The target is a DUF2249 domain-containing protein from Pseudomonadota, with the sequence: MNDLLDLRALPAPEPMERVLDALDSLADGARLRVLLAREPHPLYGILARTGYRWRSEWQDDGCLVTIARNA

The starting antibody Fv, numbered sequentially along each chain, is: VH: EVQLVESGGGLVQPGRSLRLSCTASGFTINKYFMSWVRQAPGKGLEWVAEILKRRKFLHTEYAESVKGRFTISRDDSKSIVYLQMNSLRTEDTALYYCTRQVPKSGSKPDPGLPEFYVWGKGTTVTVSS VL: DIQMTQSPSSVSASVGDRVTITCRASQSVDKDLNWYQQKPGKAPKLLIYAASNLASGVPSRFSGSGSGTDFTLTISSLQPEDFASYFCQQLDYYPWTFGGGTKVEME

Predicted complex (target, then binder):
């Protein structure tokens, strides 16, 4: 069972705030999957500097970003 | 009601240090991106540094021109953002603005709130022999 | 870093004129572009966010358009208070780079 945080309908700043809140609660070894209305380039910069890795892929109606803490 | 007030500017010699303060009122800084932007006399705007602190992580980012010399920090209990500027150079001479920003990150085009930048009035730093 | 090339660097205009300012990004920034007005001795004031959305309290004679790499700020009928400098800023990639500015001055 994959938990998915669907944020496509939310205006700024809610998507960023929700992702950051979810990362605060992310257990070691867990993944966070978020679905966003547009590609979140600023988030990638934050993730890189705060110790996360991610993979993104476009789907029909959103950008799926899968995030995990670096080892 | 929402205000940012910068202080700590002045005239200093090259190689010296200065600490700028930005006092925020009317909002809680601990969940916002807080930034410094500078403008040299007669020149355009240059983003300098940014800080975001959340419950479990701290994000800081710097312009390449100041990396290693400037440090952004904050004291949430006092609602103050600091910019520690070390090894100052004449090219650091500028009016320094404190700003609040909420960058778009994955949001739909209808943002809800139109106000993304709150700017202070600035504080002047002059680096001269 | 994303370069923001703004043109023209200055324009002389009269009250009532249509003024068009352009901003080009060195790579796509989607719609993550702001426009600011700055008067001498004052901090920048947000006019347009997300390329085309008018900020609160900004007169409707200001409009923005564009996406990707090419963006335009238009003042449909210049007023005396519109003589100022205008800057674009991209907000898609760190660092948050600004255009070089456009000074709109009285003819």
């Amino acid at each position: 069972m994959n938990d998915l945080l669907d944020l496509r309908a939310l205006p700024a700043p809610e998507p960023m705030e929700r992702v950051l809140d979810a990362l605060d609660s992310l257990a070691d070894g867990a993944r966070l999957r978020v679905l966003l209305a547009r590609e979140p380039h600023p988030l990638y910069g934050i993730l890189a500097r705060t110790g996360y890795r991610w993979r993104s892929e476009w789907q029909d109606d959103g950008c799926l970003v899968t995030i995990a803490r670096n080892a | 009601e929402v205000q940012l007030v910068e202080s700590g500017g002045g005239l200093v010699q090259p190689g010296r240090s200065l600490r700028l303060s930005c006092t925020a009122s009317g909002f809680t800084i601990n969940k916002y991106f807080m930034s410094w932007v500078r403008q040299a006399p007669g020149k355009g705007l240059e983003w300098v540094a940014e800080i975001l602190k959340r419950r479990k992580f701290l994000h800081t980012e710097y312009a390449e021109s100041v990396k290693g010399r400037f440090t952004i920090s904050r004291d949430d209990s006092k609602s103050i953002v600091y910019l520690q500027m070390n090894s100052l150079r004449t090219e650091d001479t500028a009016l320094y603005y404190c700003t609040r920003q909420v960058p778009k990150s994955g949001s739909k085009p209808d943002p809800g709130l139109p106000e993304f930048y709150v700017w202070g009035k600035g504080t002047t730093v002059t680096v001269s022999s | 870093d994303i370069q923001m090339t703004q043109s023209p660097s200055s324009v002389s205009a009269s009250v009532g004129d249509r003024v068009t300012i352009t901003c080009r990004a060195s790579q796509s920034v989607d719609k993550d572009l702001n426009w600011y007005q700055q008067k001498p001795g004052k901090a920048p004031k947000l006019l347009i966010y997300a390329a085309s959305n008018l900020a609160s309290g900004v007169p409707s004679r200001f409009s923005g358009s564009g996406s990707g790499t090419d963006f335009t700020l238009t003042i449909s009928s210049l007023q005396p208070e519109d003589f100022a400098s205008y800057f674009c800023q991209q907000l898609d990639y760190y660092p948050w780079t600004f255009g070089g500015g456009t000074k709109v001055e009285m003819e």

All structures here are computed, and every effect on binding is a prediction drawn from them rather than a measurement.

The first step is heavy-chain S107R, and the edit is predicted to destabilize binding. The serine, in CDR-H3, lies against target A12 and hydrogen bonds to its backbone, while its own backbone bonds to target R38. The variant cannot be placed reliably, perhaps because arginine is too long for so close an approach. The starting sequence remains the working design.

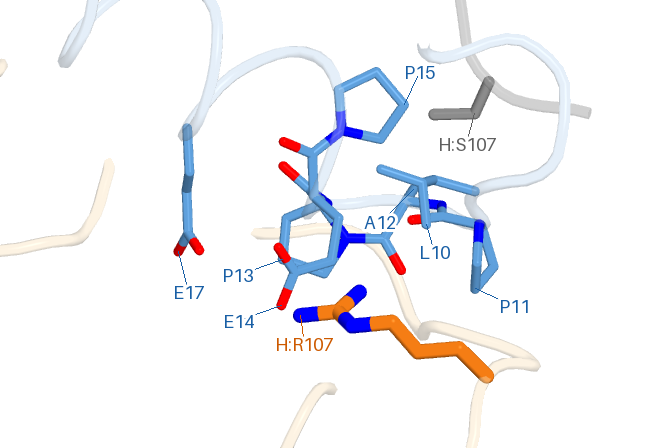
Heavy-chain S107R is laid onto the earlier pose, with the old side chain gray, the new one orange and target residues, including A12 and P15, blue. Only one of the repeated predictions is pictured each time, with dashes for its possible hydrogen bonds; the text goes by what most predictions agree on, which may be fewer bonds.

With heavy-chain G106Y applied, predicted binding is roughly maintained. The tyrosine keeps the glycine's backbone hydrogen bond to target A37 and adds packing against target M16, L36, P40 and P42. Other contacts shift, and heavy-chain S105 loses its bond to the backbone of target L43. Gains and losses may cancel, and the edit is not kept.

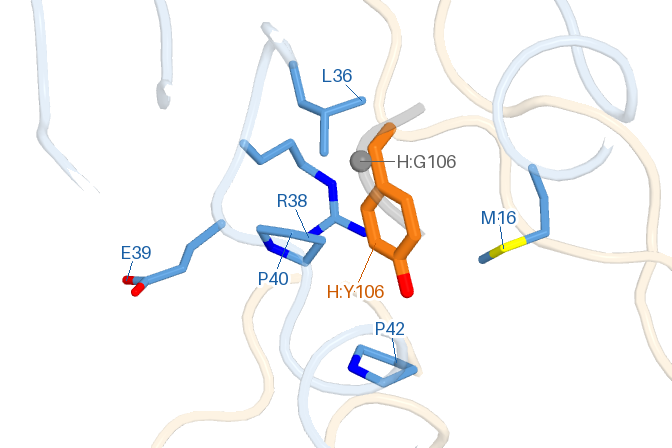
Heavy-chain G106Y is shown among target M16, L36, P40 and P42.

The binder with heavy-chain G106P is a weaker predicted hit than the working design. No dependable pose emerges, but proline lacks an amide hydrogen and restricts the backbone, so it plausibly disrupts the glycine's pairing with target A37. Glycine stays.

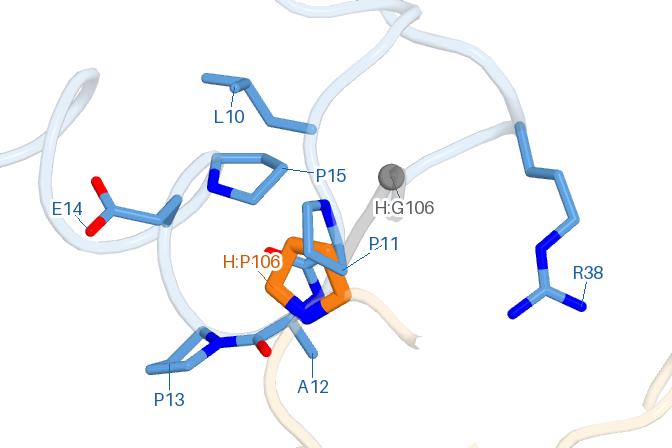
Heavy-chain G106P is superimposed on the earlier pose near target A12, P15 and R38.

Computed affinity following light-chain D30L turns out far lower. The CDR-L1 aspartate rests against target R38 and forms a salt bridge with it, which leucine cannot do. The variant's placement is uncertain, but the result suggests that R38 needs a negative partner nearby. The edit is dropped.

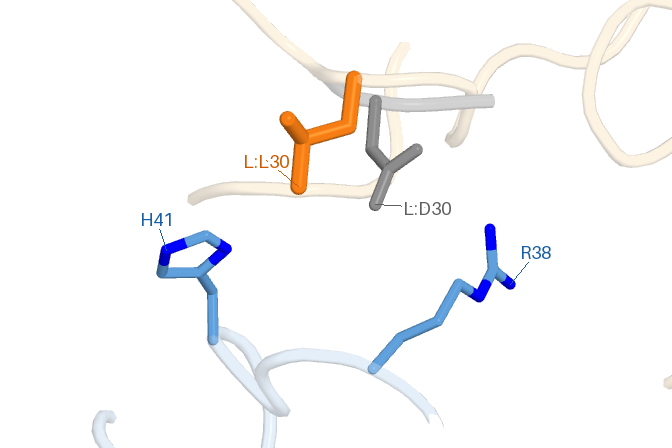
Light-chain D30L is overlaid on the earlier pose beside target R38 and H41.

The heavy-chain D110S variant is assessed next, and its modelled binding is stronger than that of the working design. The CDR-H3 aspartate only grazes target P11, whereas serine sits against it and hydrogen bonds to the backbone of target A12. A small, neutral hydroxyl probably suits this uncharged stretch better than a carboxylate, which is costly to strip of water. Although heavy-chain S107 loses its backbone bond to target R38, D110S enters the working design.

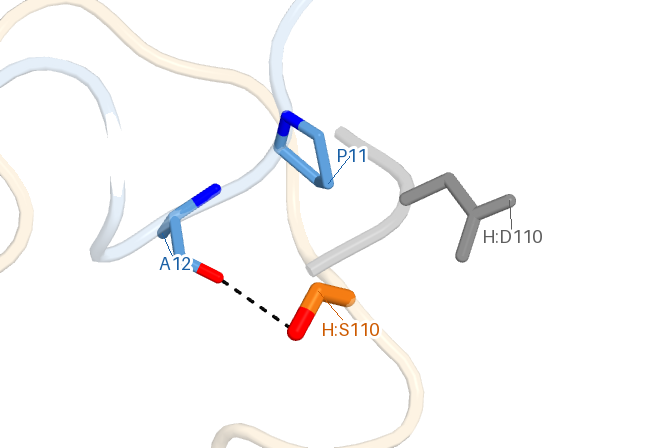
Heavy-chain D110S appears with target P11 and A12, the old binder laid onto the new pose.

The next edit, heavy-chain P103L, is predicted to be destabilizing for binding. The CDR-H3 proline contacts target P42, while leucine instead meets target P13, M16 and E17. The new packing apparently fails to repay the loss of the P42 contact or of proline's restraint on the loop, and proline is retained.

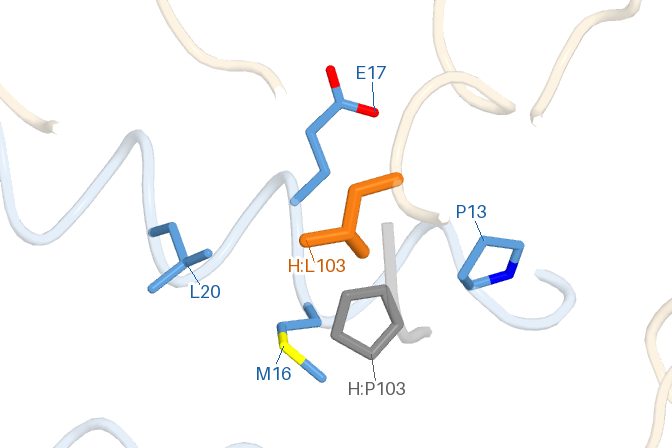
Heavy-chain P103L appears with target P13, M16 and E17, the old binder laid onto the new pose.

With heavy-chain R54F+H59P applied, binding is expected to be greatly reduced. In CDR-H2, R54 lies on target L20 and forms salt bridges with target D21 and D24, while H59 leans on target I46. The variant has no trustworthy pose. Phenylalanine removes the charge and proline may distort the backbone, but their effects cannot be separated, and neither edit is kept.

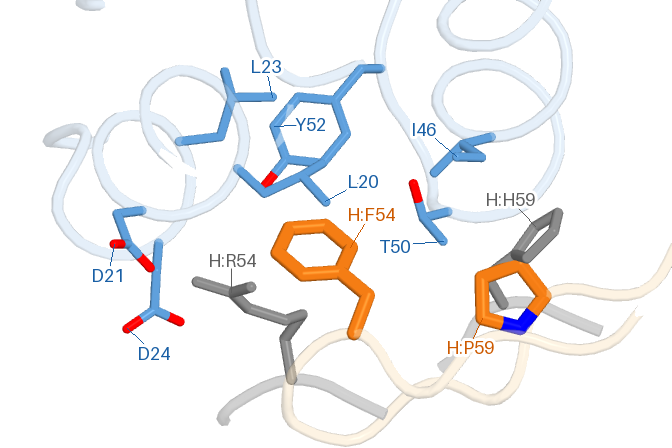
Heavy-chain R54F+H59P is shown with target L20, D21, D24 and I46.

The binder with heavy-chain V102A is modelled as a weaker hit than the working design. Both side chains reach from CDR-H3 to target P13, but alanine offers the ring less nonpolar surface, and heavy-chain K104 loses its contact with target A12. Looser packing is the likely cause, and valine stays.

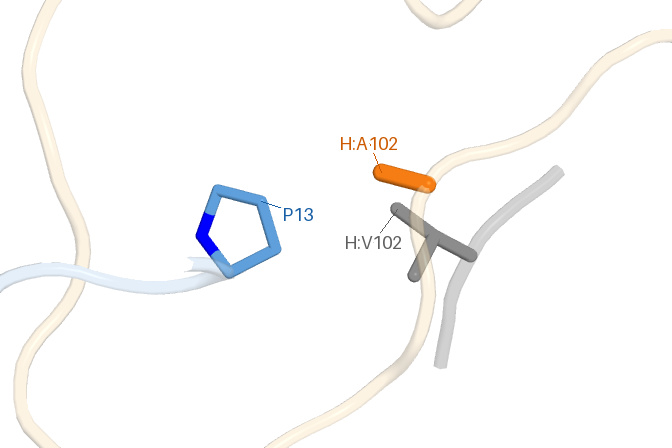
Heavy-chain V102A is shown beside target P13.

Predicted affinity following heavy-chain R55G + light-chain K31D turns out higher. Heavy-chain position 55, in CDR-H2, only brushes target D24 before and after. In CDR-L1, the lysine has no steady contact, whereas the aspartate just reaches target R38. Heavy-chain R54 and H59 gain packing on target E17 and R49, respectively. Against this, the salt bridges from heavy-chain R54 to target D24 and from light-chain D30 to target R38 disappear, light-chain W96 leaves target P42, and heavy-chain K104 approaches the like-charged R38. Extra negative charge near R38 may help, as may a more flexible CDR-H2, but neither edit is tested alone. Both are carried forward.

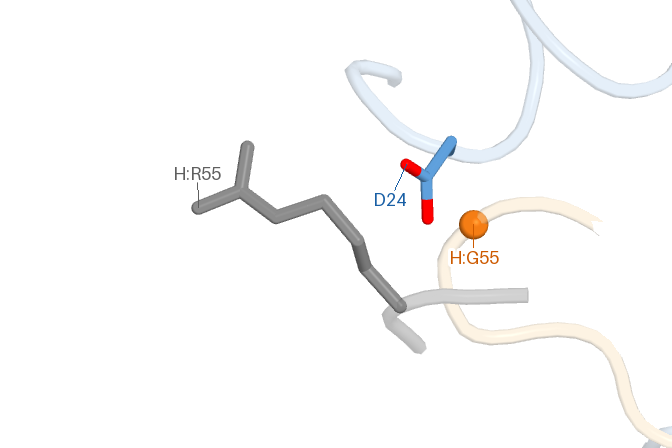
Heavy-chain R55G is shown beside target D24.

For the heavy-chain G106K variant, computed binding is far weaker than that of the working design. The glycine now pairs with the backbone of target A37 and R38. The variant cannot be positioned with confidence, though a positive charge near R38 could well upset that pairing. The edit is discarded.

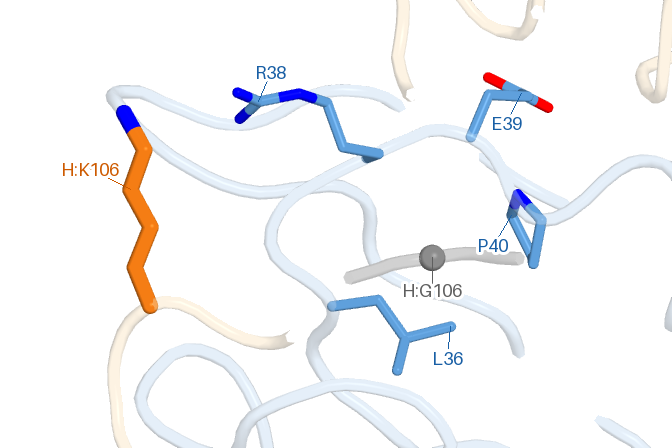
Heavy-chain G106K is laid onto the earlier pose near target L36, R38, E39 and P40.

Heavy-chain G106Q follows, and it is predicted to destabilize binding severely. Glutamine settles against target P15, M16 and P40, but the backbone bonds to target A37 and R38 are gone. Since the larger tyrosine keeps the A37 bond and is tolerated in the starting design, backbone pairing seems to matter more than size alone. Glycine again stays.

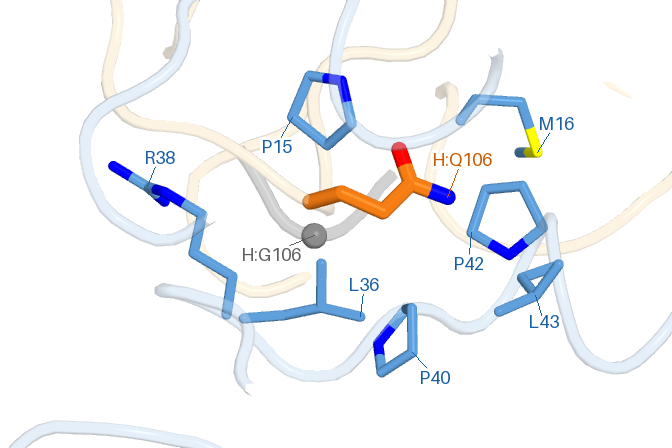
Heavy-chain G106Q is shown among target P15, M16, R38 and P40.

With heavy-chain F57I applied, modelled binding is enhanced. The CDR-H2 phenylalanine contacts target L20, L23, D24, T50 and Y52. Isoleucine keeps L20, L23 and T50, and light-chain W96 regains target P42. A compact, branched side chain may fit this largely nonpolar helical surface better than a broad ring. The edit joins the working design.

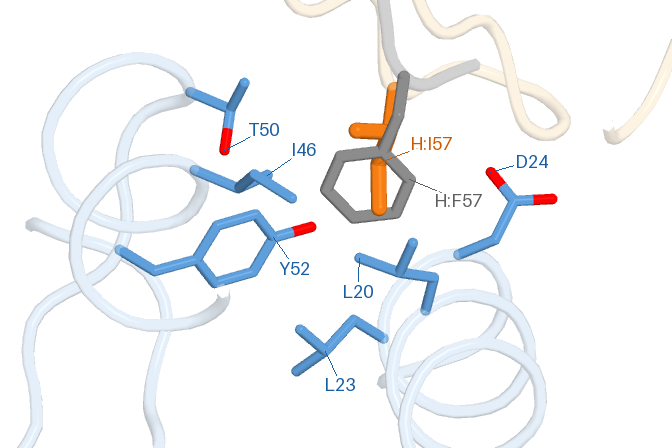
Heavy-chain F57I is shown with target L20, L23, D24, T50 and Y52.

The binder with light-chain D92R is a far weaker predicted hit than the working design. Either residue at this CDR-L3 position touches and hydrogen bonds to target H41. With arginine, however, light-chain Y93 loses its bond to H41, light-chain Y94 leaves target P42, and heavy-chain K104 leaves target A12. The longer, oppositely charged side chain seems to unsettle its surroundings, and aspartate is retained.

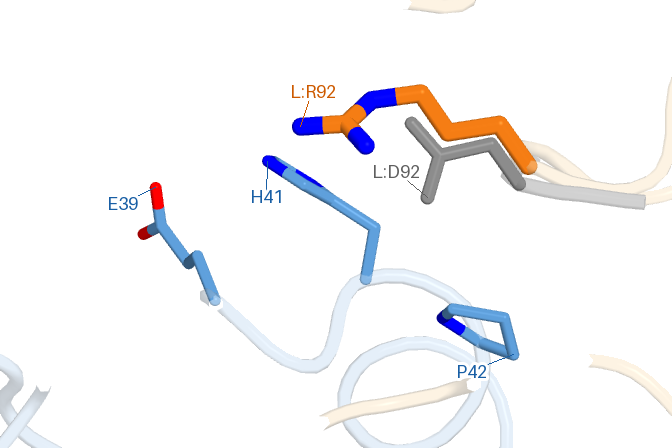
Light-chain D92R is shown with target E39, H41 and P42.

Computed affinity following heavy-chain K56D turns out essentially unchanged. This CDR-H2 position still bonds through its backbone to target D24, but gives up the lysine's packing and side-chain hydrogen bond there, and heavy-chain K104 loses target A12. A like-charge approach to target R69 is exchanged for one to D24. The backbone bond may be what matters most, and the edit is not adopted.

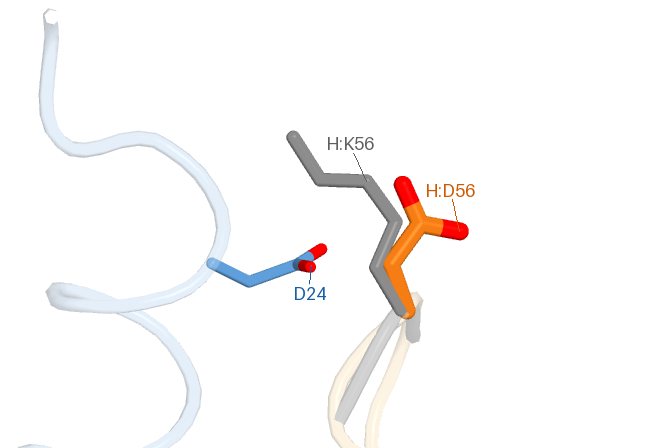
Heavy-chain K56D is shown beside target D24.

For the heavy-chain P103V variant, predicted binding is on par with that of the working design. Valine preserves the proline's contact with target P42, although heavy-chain R54 loses a salt bridge to target E17. Set beside the leucine result, this suggests that compact packing on P42 matters more than the proline ring itself. The working design is unchanged.

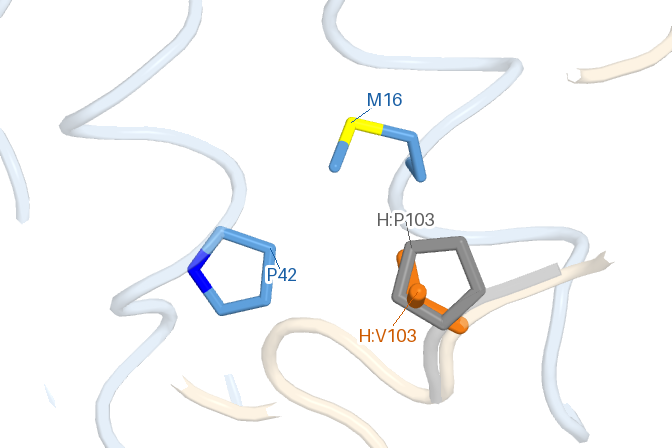
Heavy-chain P103V is shown with target M16 and P42.

The best design overall carries heavy-chain R55G+F57I+D110S and light-chain K31D, and is predicted to bind far better than the start. Its sequence is: VH: EVQLVESGGGLVQPGRSLRLSCTASGFTINKYFMSWVRQAPGKGLEWVAEILKRGKILHTEYAESVKGRFTISRDDSKSIVYLQMNSLRTEDTALYYCTRQVPKSGSKPSPGLPEFYVWGKGTTVTVSS VL: DIQMTQSPSSVSASVGDRVTITCRASQSVDDDLNWYQQKPGKAPKLLIYAASNLASGVPSRFSGSGSGTDFTLTISSLQPEDFASYFCQQLDYYPWTFGGGTKVEME

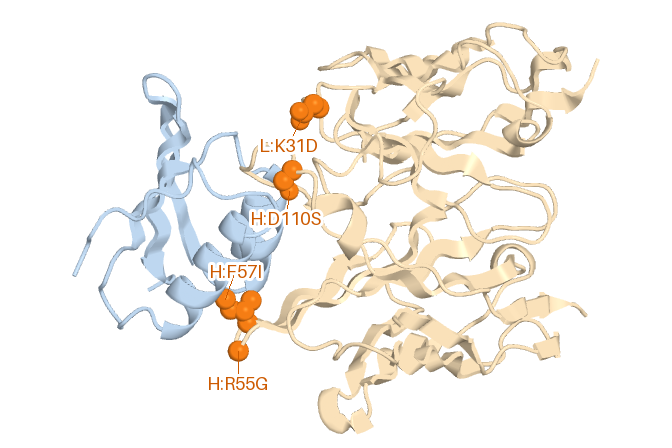
The final complex has the target in pale blue, the binder in pale orange and the side chains that differ from the start as orange spheres.

The predictions favor a CDR-H3 that fits closely against the target's proline-rich loops. On the heavy chain, this means valine rather than alanine at 102 against target P13, proline or valine at 103 against target P42, and serines at 107 and 110 bonding to the backbone of target A12. Heavy-chain position 106 should preserve backbone pairing with target A37, as glycine and tyrosine do. Along the target's helices, the models favor a branched hydrophobic residue at heavy-chain 57 against target L20, L23 and T50. It is flanked by heavy-chain R54, which pairs with target E17 and D21, and heavy-chain H59 on target I46, although these are only tested together.

On the light chain, the predictions favor acidic CDR-L1 residues near target R38, where D31 forms a salt bridge in the final model, and D92 with its aromatic neighbours around target H41 and P42. They argue against leucine at light-chain 30 and arginine at light-chain 92. On the heavy chain, the choices to avoid are R54F+H59P, leucine at 103, arginine at 107, and proline, lysine or glutamine at 106.